The target is a DUF2958 domain-containing protein from Halarsenatibacter silvermanii.

Target sequence: MQLLTGEMRERLPTPEEIREEDDPKALAKFFHPTSGWSWYATAFDPEREIFLGLVDGQFLEYGTFSLAELEKASGALGLGVERDRFFDPLPISKLREKLERGEHV

Starting binder: DAEDKRYLIEKAREYLALAEAFKASGDRELARAALNAYFNYTEQIAMNALGDDDEDAKERFRLIDYYHDHLGDIDEPVFAVYYEFLRYLRRKLQ

Folding the sequences together gives this model.
């Protein structure tokens, strides 16, 4: 599965473009089917190929994660990271609240 | 998109079958990993792909999710519930 489509490159702002936003939107979700880890992108730096967003793993942390890390990720059953094709964008503040409560996103 | 929905159903089915096979062979860690995948795919269907007004599908997913979170053991009655939900979702997507 292609994680970063041409459409997403057009839709995702750069980190610089959202630097002044208090509550940027999570615009894409990636998930690792077998581990339950998820990554939510608010921005993408096309030169470095690094996303900015929320990582829901052992801890819920806002930060950076690279396209290369997602593409190389492998877990149980040899499964890689996939893109959630039905993800509905929402503000990071609301996303964090839902994740902390165990609610679906 | 009908192809995206079909993808989710087929993946959910595949991993449920794998989970059952791993449980039968005593591979509890792999069975749990396969069930996690089943839940990721069925969650996408129930919560997003069927639309906002299908509250019955959402409620059923929440019950299944509860069983998954609170059962320390994977047994036959639990798999029957998971297969039933998959059949339900398949009908809803038709």
């Amino acid at each position: 599965m292609q994680l970063l489509t041409g459409e997403m490159r057009e839709r995702l702002p750069t980190p610089e473009e959202i630097r002044e936003e208090d509550d940027p939107k999570a615009l894409a979700k990636f998930f690792h089917p077998t581990s339950g880890w998820s990554w939510y992108a608010t921005a993408f730096d096309p030169e470095r190929e690094i996303f900015l967003g929320l990582v829901d793993g052992q801890f819920l942390e806002y930060g950076t994660f690279s396209l290369a890390e997602l593409e190389k990720a492998s877990g149980a059953l040899g499964l890689g990271v996939e893109r959630d094709r039905f993800f509905d964008p929402l503000p990071i503040s609301k996303l964090r609240e839902k994740l902390e409560r165990g609610e679906h996103v | 998109d009908a192809e995206d929905k079909r993808y989710l159903i087929e993946k959910a089915r595949e991993y449920l079958a794998l989970a059952e096979a791993f449980k039968a062979s005593g591979d509890r860690e792999l069975a749990r990993a396969a069930l996690n995948a089943y839940f990721n795919y069925t969650e996408q269907i129930a919560m997003n792909a069927l639309g906002d007004d299908d509250e019955d599908a959402k409620e059923r997913f929440r019950l299944i999710d509860y069983y998954h979170d609170h059962l320390g053991d994977i047994d036959e009655p639990v798999f029957a519930v998971y297969y039933e939900f998959l059949r339900y979702l398949r009908r809803k997507l038709q």

All structures and effects on binding described here were computed, and none was measured.

## Asp4Ala/Ala33Asp

The starting binder was the first reference. Its Asp4, in helix 1, lay against target Arg85 and Phe86 and formed a salt bridge with the arginine, while its Ala33, in helix 2, touched target Thr34. With both swapped, predicted binding was essentially unchanged. Ala4 kept both neighbours without the bridge, Asp33 also reached target Ala76, and binder Tyr7 left Arg85. The bridge may be dispensable, unless the swaps offset each other.

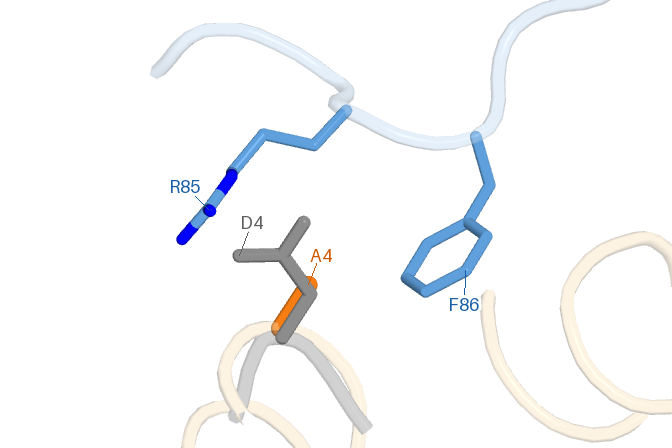
Asp4Ala beside target Arg85 and Phe86, with the old side chain gray, the new one orange and target residues blue. Each close-up shows one of several predicted models, with close polar atoms joined by dashes; some don't hold up in repeat predictions, and the text doesn't count them.

## Phe22Ile/Ala49Asp

Binder Phe22, in helix 1, rested on target Leu77, and Ala49, in helix 2, on target Phe86. Computed binding went down for this mutant, which could not be placed reliably. A smaller hydrophobe at Leu77 or a carboxylate against the Phe86 ring could each have been responsible.

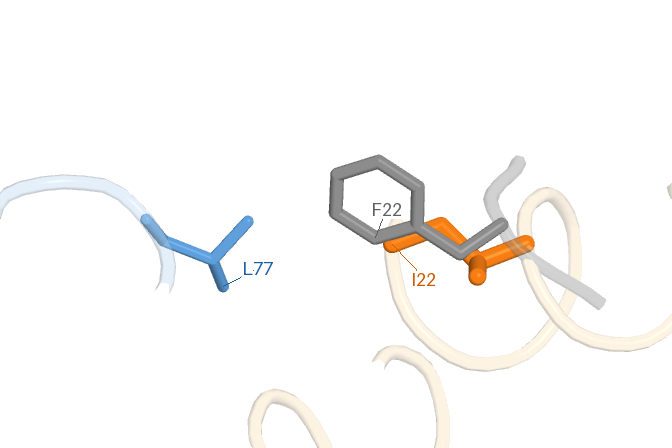
Phe22Ile with target Leu77.

## Asp4Glu

This swap lengthened the binder acid that paired with target Arg85 and touched Phe86. It was predicted to impair binding, and the binder's position became uncertain. Since the charge was retained and alanine had been tolerated in a double mutant, the extra length was the likelier problem.

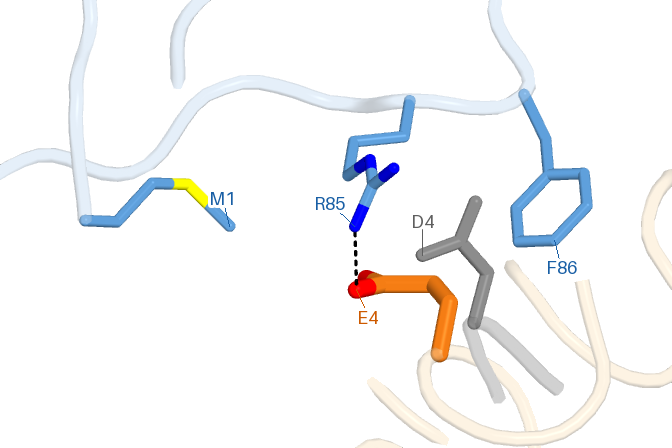
Asp4Glu with target Met1, Arg85 and Phe86.

## Ala49Arg

Arginine replaced the binder's small contact with target Phe86. The modelled interface deteriorated, leaving no dependable arrangement to inspect. A long, charged side chain probably fitted poorly where a methyl group had met the ring.

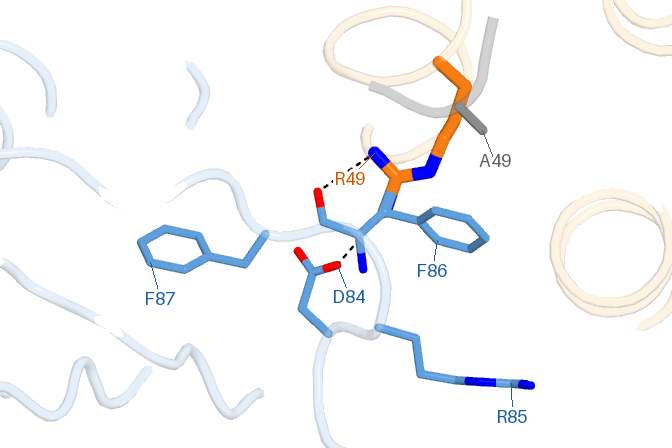
Ala49Arg with target Asp84, Arg85, Phe86 and Phe87.

## Leu30Ile

Leu30, in binder helix 2, leaned on target Leu77. Changing it to isoleucine left predicted binding about where it had been. Ile30 made the same contact, so either branching pattern seemed adequate at this hydrophobic spot.

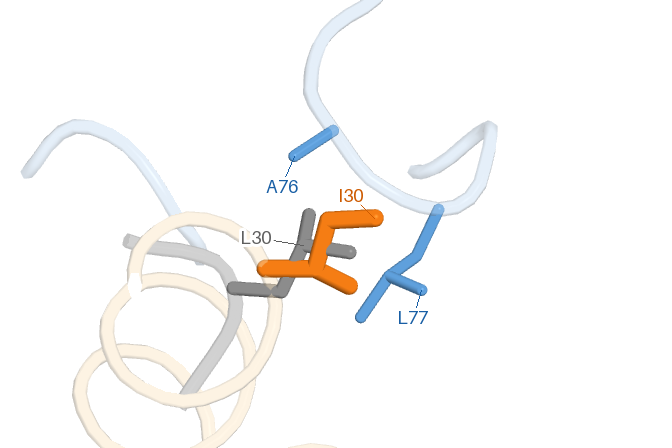
Leu30Ile with target Ala76 and Leu77.

## Glu43Arg

Here the charge was reversed at binder Glu43, a helix 2 residue that lay against target His104 and hydrogen-bonded to it. Computed binding held roughly steady. Arg43 still touched His104, but lost the hydrogen bond and came close to the like charge of target Lys29. Meanwhile, binder helix 3 engaged His104 through Phe61 and a hydrogen bond from Asp65, perhaps compensating. The starting design remained the reference.

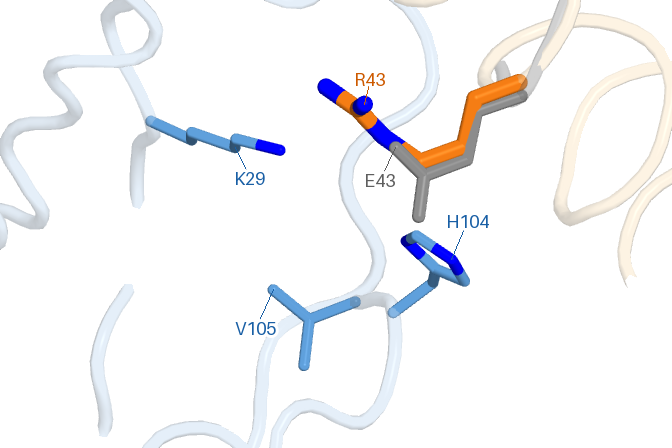
Glu43Arg with target Lys29, His104 and Val105.

## Ala49Tyr

Binder Ala49, next to target Phe86, was this time changed to an aromatic residue. Predicted binding was reduced, and no trustworthy complex emerged. Mutants with an acid, a base and a ring here had all lost ground, which suggested too little room for a larger side chain.

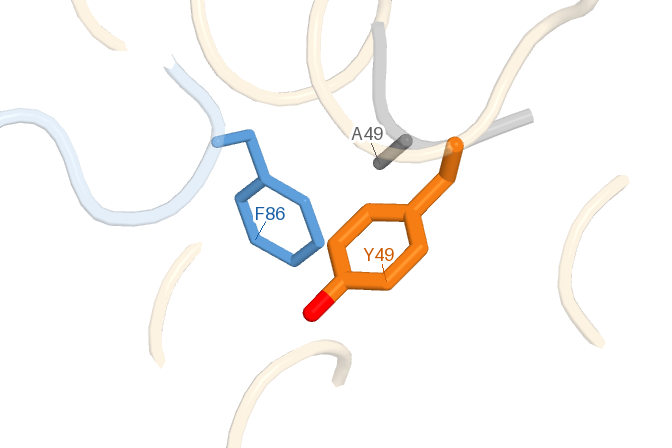
Ala49Tyr laid onto the earlier design's pose, with target Phe86.

## Lys5Tyr/Tyr41Arg

Lys5, in binder helix 1, touched target Phe86. Tyr41, in helix 2, sat against target Phe31, Pro33 and Glu82 and hydrogen-bonded to the glutamate. The double mutant was far inferior by the score, and its placement was unreliable. Losing the well-connected Tyr41 ring was a plausible cause, although Lys5Tyr could also have contributed.

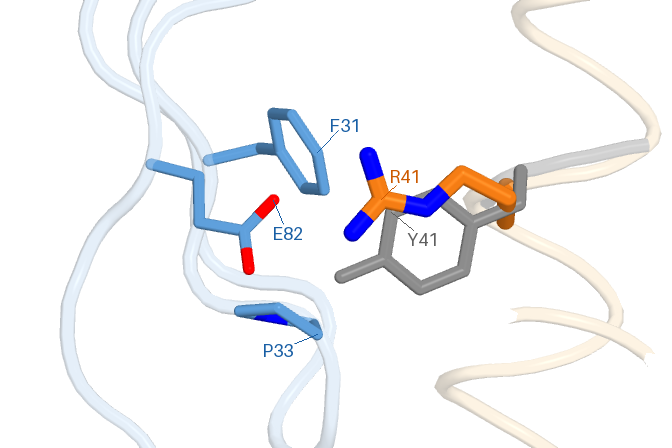
Tyr41Arg laid onto the earlier design's pose, with target Phe31, Pro33 and Glu82.

## Ile45Leu

Ile45, in binder helix 2, had no consistent contact with the target. The swap to leucine was predicted to improve binding, and this mutant became the reference. Leu45 made no lasting contact either, and binder Tyr7 lost its contact with target Arg85, so the contacts did not explain the gain. Leucine's greater helix propensity or a better fit within the binder may have helped.

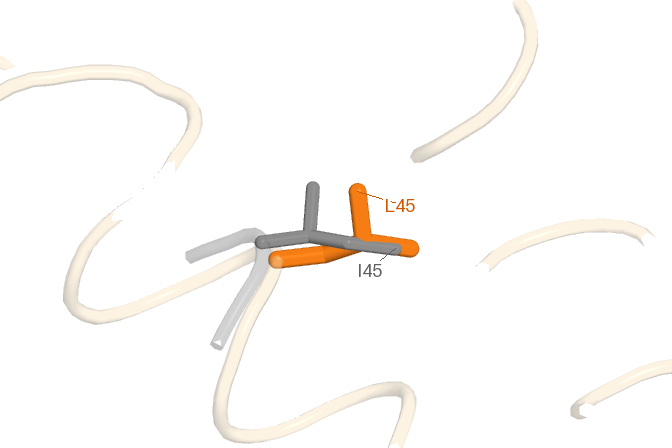
Ile45Leu, with no target residue close enough to be drawn.

## Tyr41Lys

On the Leu45 background, lysine replaced binder Tyr41, removing the ring that met target Phe31 and Pro33 and the hydroxyl that bonded to Glu82. Computed binding fell sharply, and the binder found no well-defined position. Lysine could in principle pair with Glu82, but a flexible cation apparently could not substitute for the ring and its hydroxyl.

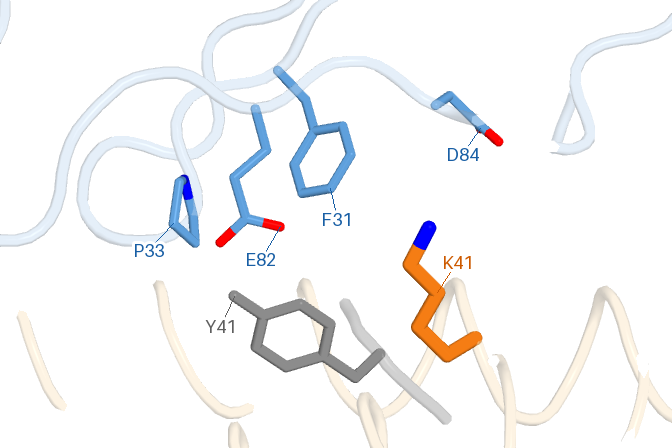
Tyr41Lys with target Phe31, Pro33, Glu82 and Asp84.

## Asn40Gln

Binder Asn40, in helix 2, touched target Phe31 and Pro33 and hydrogen-bonded to the Pro33 backbone. Lengthening it to glutamine made no appreciable difference to predicted binding. Gln40 kept both neighbours but lost the hydrogen bond, suggesting that covering this surface mattered more than that bond. The reference kept Asn40.

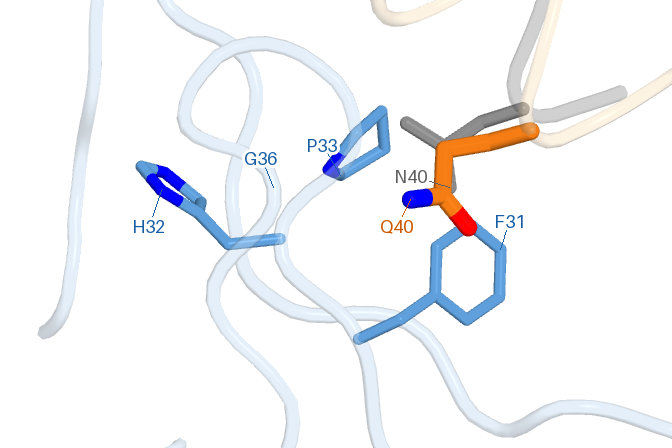
Asn40Gln with target Phe31, His32, Pro33 and Gly36.

## Ala37Asp

Ala37, in binder helix 2, nestled against target Pro33, close enough for a hydrogen bond between the backbones. With aspartate there, the modelled interface deteriorated severely, and the complex could not be modelled with confidence. So close an approach probably left neither room nor water for a carboxylate.

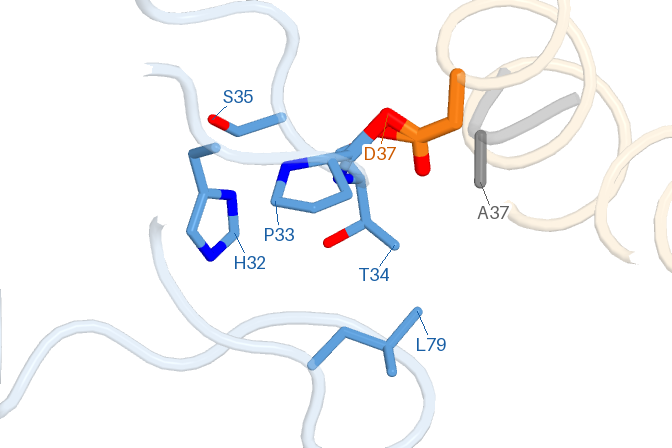
Ala37Asp with target His32, Pro33, Thr34, Ser35 and Leu79.

## Ala33Leu/Gln44Pro

Both swaps fell in binder helix 2, where Ala33 touched target Thr34 and Gln44 touched target Phe31 and Asp84. Predicted binding was greatly improved, and this mutant, still carrying Leu45, became the reference.

Leu33 spanned Thr34 and Ala76, while Pro44 kept Asp84 and exchanged Phe31 for Phe86. Binder Phe61 and Asp65 engaged target His104, and binder Asn48 lost a hydrogen bond to it. Leucine may have added nonpolar burial, and proline, usually disruptive within a helix, may have reshaped this one favorably. Neither swap was tested alone, so the credit could not be divided.

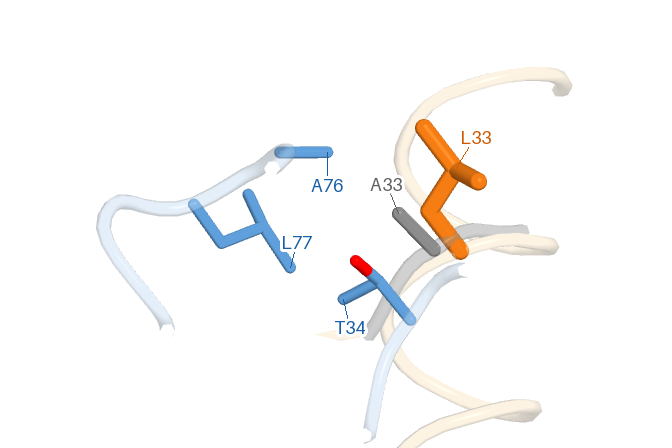
Ala33Leu with target Thr34, Ala76 and Leu77.

## Tyr41Phe

This swap removed only the hydroxyl of binder Tyr41, whose side chain touched target Phe31 and Pro33 and hydrogen-bonded to Glu82. It was predicted to impair binding severely. Phe41 stayed against Phe31 and Glu82 but lost the hydrogen bond and the Pro33 contact, and binder Pro44 left target Phe86. The ring alone seemed insufficient, with the hydroxyl probably anchoring it to Glu82.

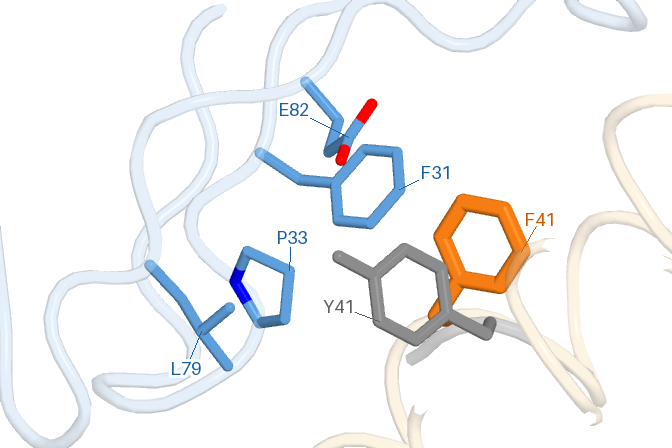
Tyr41Phe with target Phe31, Pro33, Leu79 and Glu82.

## Tyr41Phe/Asp65Glu

The same removal of the hydroxyl bonded to target Glu82 was combined with lengthening binder Asp65, which hydrogen-bonded to target His104. Computed binding went down relative to the reference, though less steeply than with Tyr41Phe alone.

Phe41 touched target Phe31, Pro33, Leu79 and Glu82, still without a hydrogen bond, and Glu65 had no stable target partner. Binder Tyr15 gained a hydrogen bond to the target Leu77 backbone, while binder Leu33 and Pro44 lost target Ala76 and Asp84, respectively. A small shift in seating may have softened the loss, but how Glu65 would cause it was unclear.

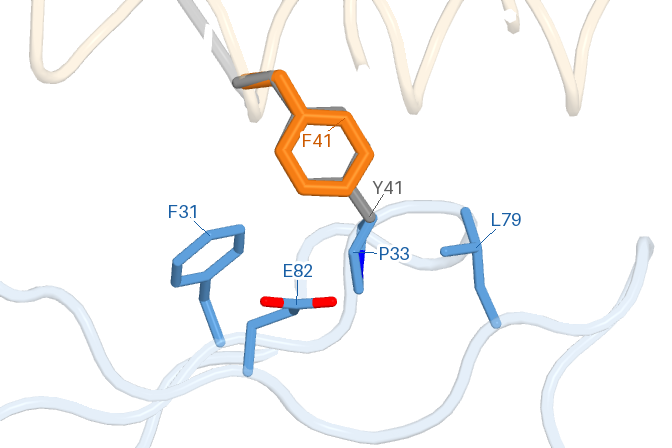
Tyr41Phe in the double mutant, with target Phe31, Pro33, Leu79 and Glu82.

## Met47Arg

Met47, in binder helix 2, lay against target His104. The arginine mutant was inferior by the score. Arg47 formed a salt bridge with target Asp84 and touched Val105, but left His104 and approached target Lys29. Binder Glu43 lost its hydrogen bond to His104, and binder Tyr7 and Pro44 lost their packing against target Glu82 and Asp84, respectively. These losses, perhaps with repulsion from Lys29, apparently outweighed the new bridge.

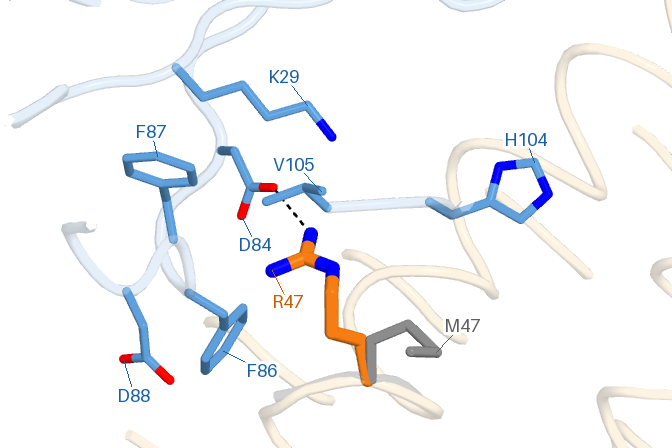
Met47Arg with target Lys29, Asp84, Phe86, Phe87, Asp88, His104 and Val105.

## The best design and what the target wants

The best design was Ala33Leu/Gln44Pro/Ile45Leu, with a confidently modelled interface and predicted binding far better than at the start.

Final sequence: DAEDKRYLIEKAREYLALAEAFKASGDRELARLALNAYFNYTEPLAMNALGDDDEDAKERFRLIDYYHDHLGDIDEPVFAVYYEFLRYLRRKLQ

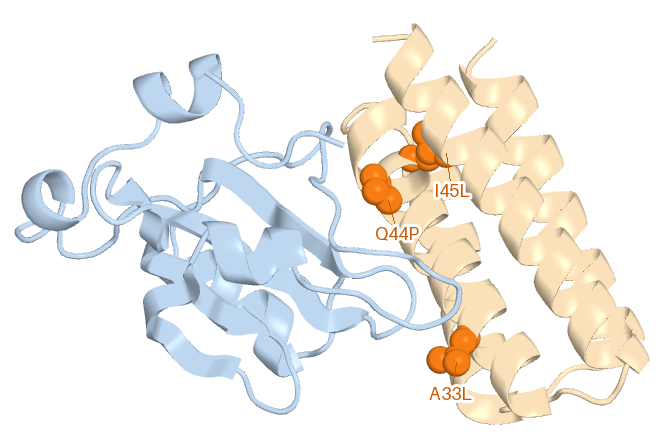
The whole final complex, with the target pale blue, the binder pale orange and the side chains that differ from the start as orange spheres.

The predictions favored an interface centred on binder helix 2. The clearest requirement was tyrosine at binder position 41, with its ring on target Phe31 and Pro33 and its hydroxyl on Glu82. Alanine was favored at binder positions 37 and 49, tight against target Pro33 and Phe86. Binder Leu33 and Pro44 were favored as a pair, on a background with Leu45, which helped without a steady target contact.

Around this core, binder Tyr15 and Phe22 covered target Leu77, binder Asp4, Lys5 and Leu8 lay against target Phe86, and binder Glu43, Met47, Phe61 and Asp65 surrounded target His104. Binder positions 30, 40 and 43 tolerated the one alternative tried at each. The predictions argued against replacing Tyr41, putting bulk or charge at 37 or 49, lengthening Asp4, or giving up the neutral Met47 for arginine, even with a salt bridge on offer.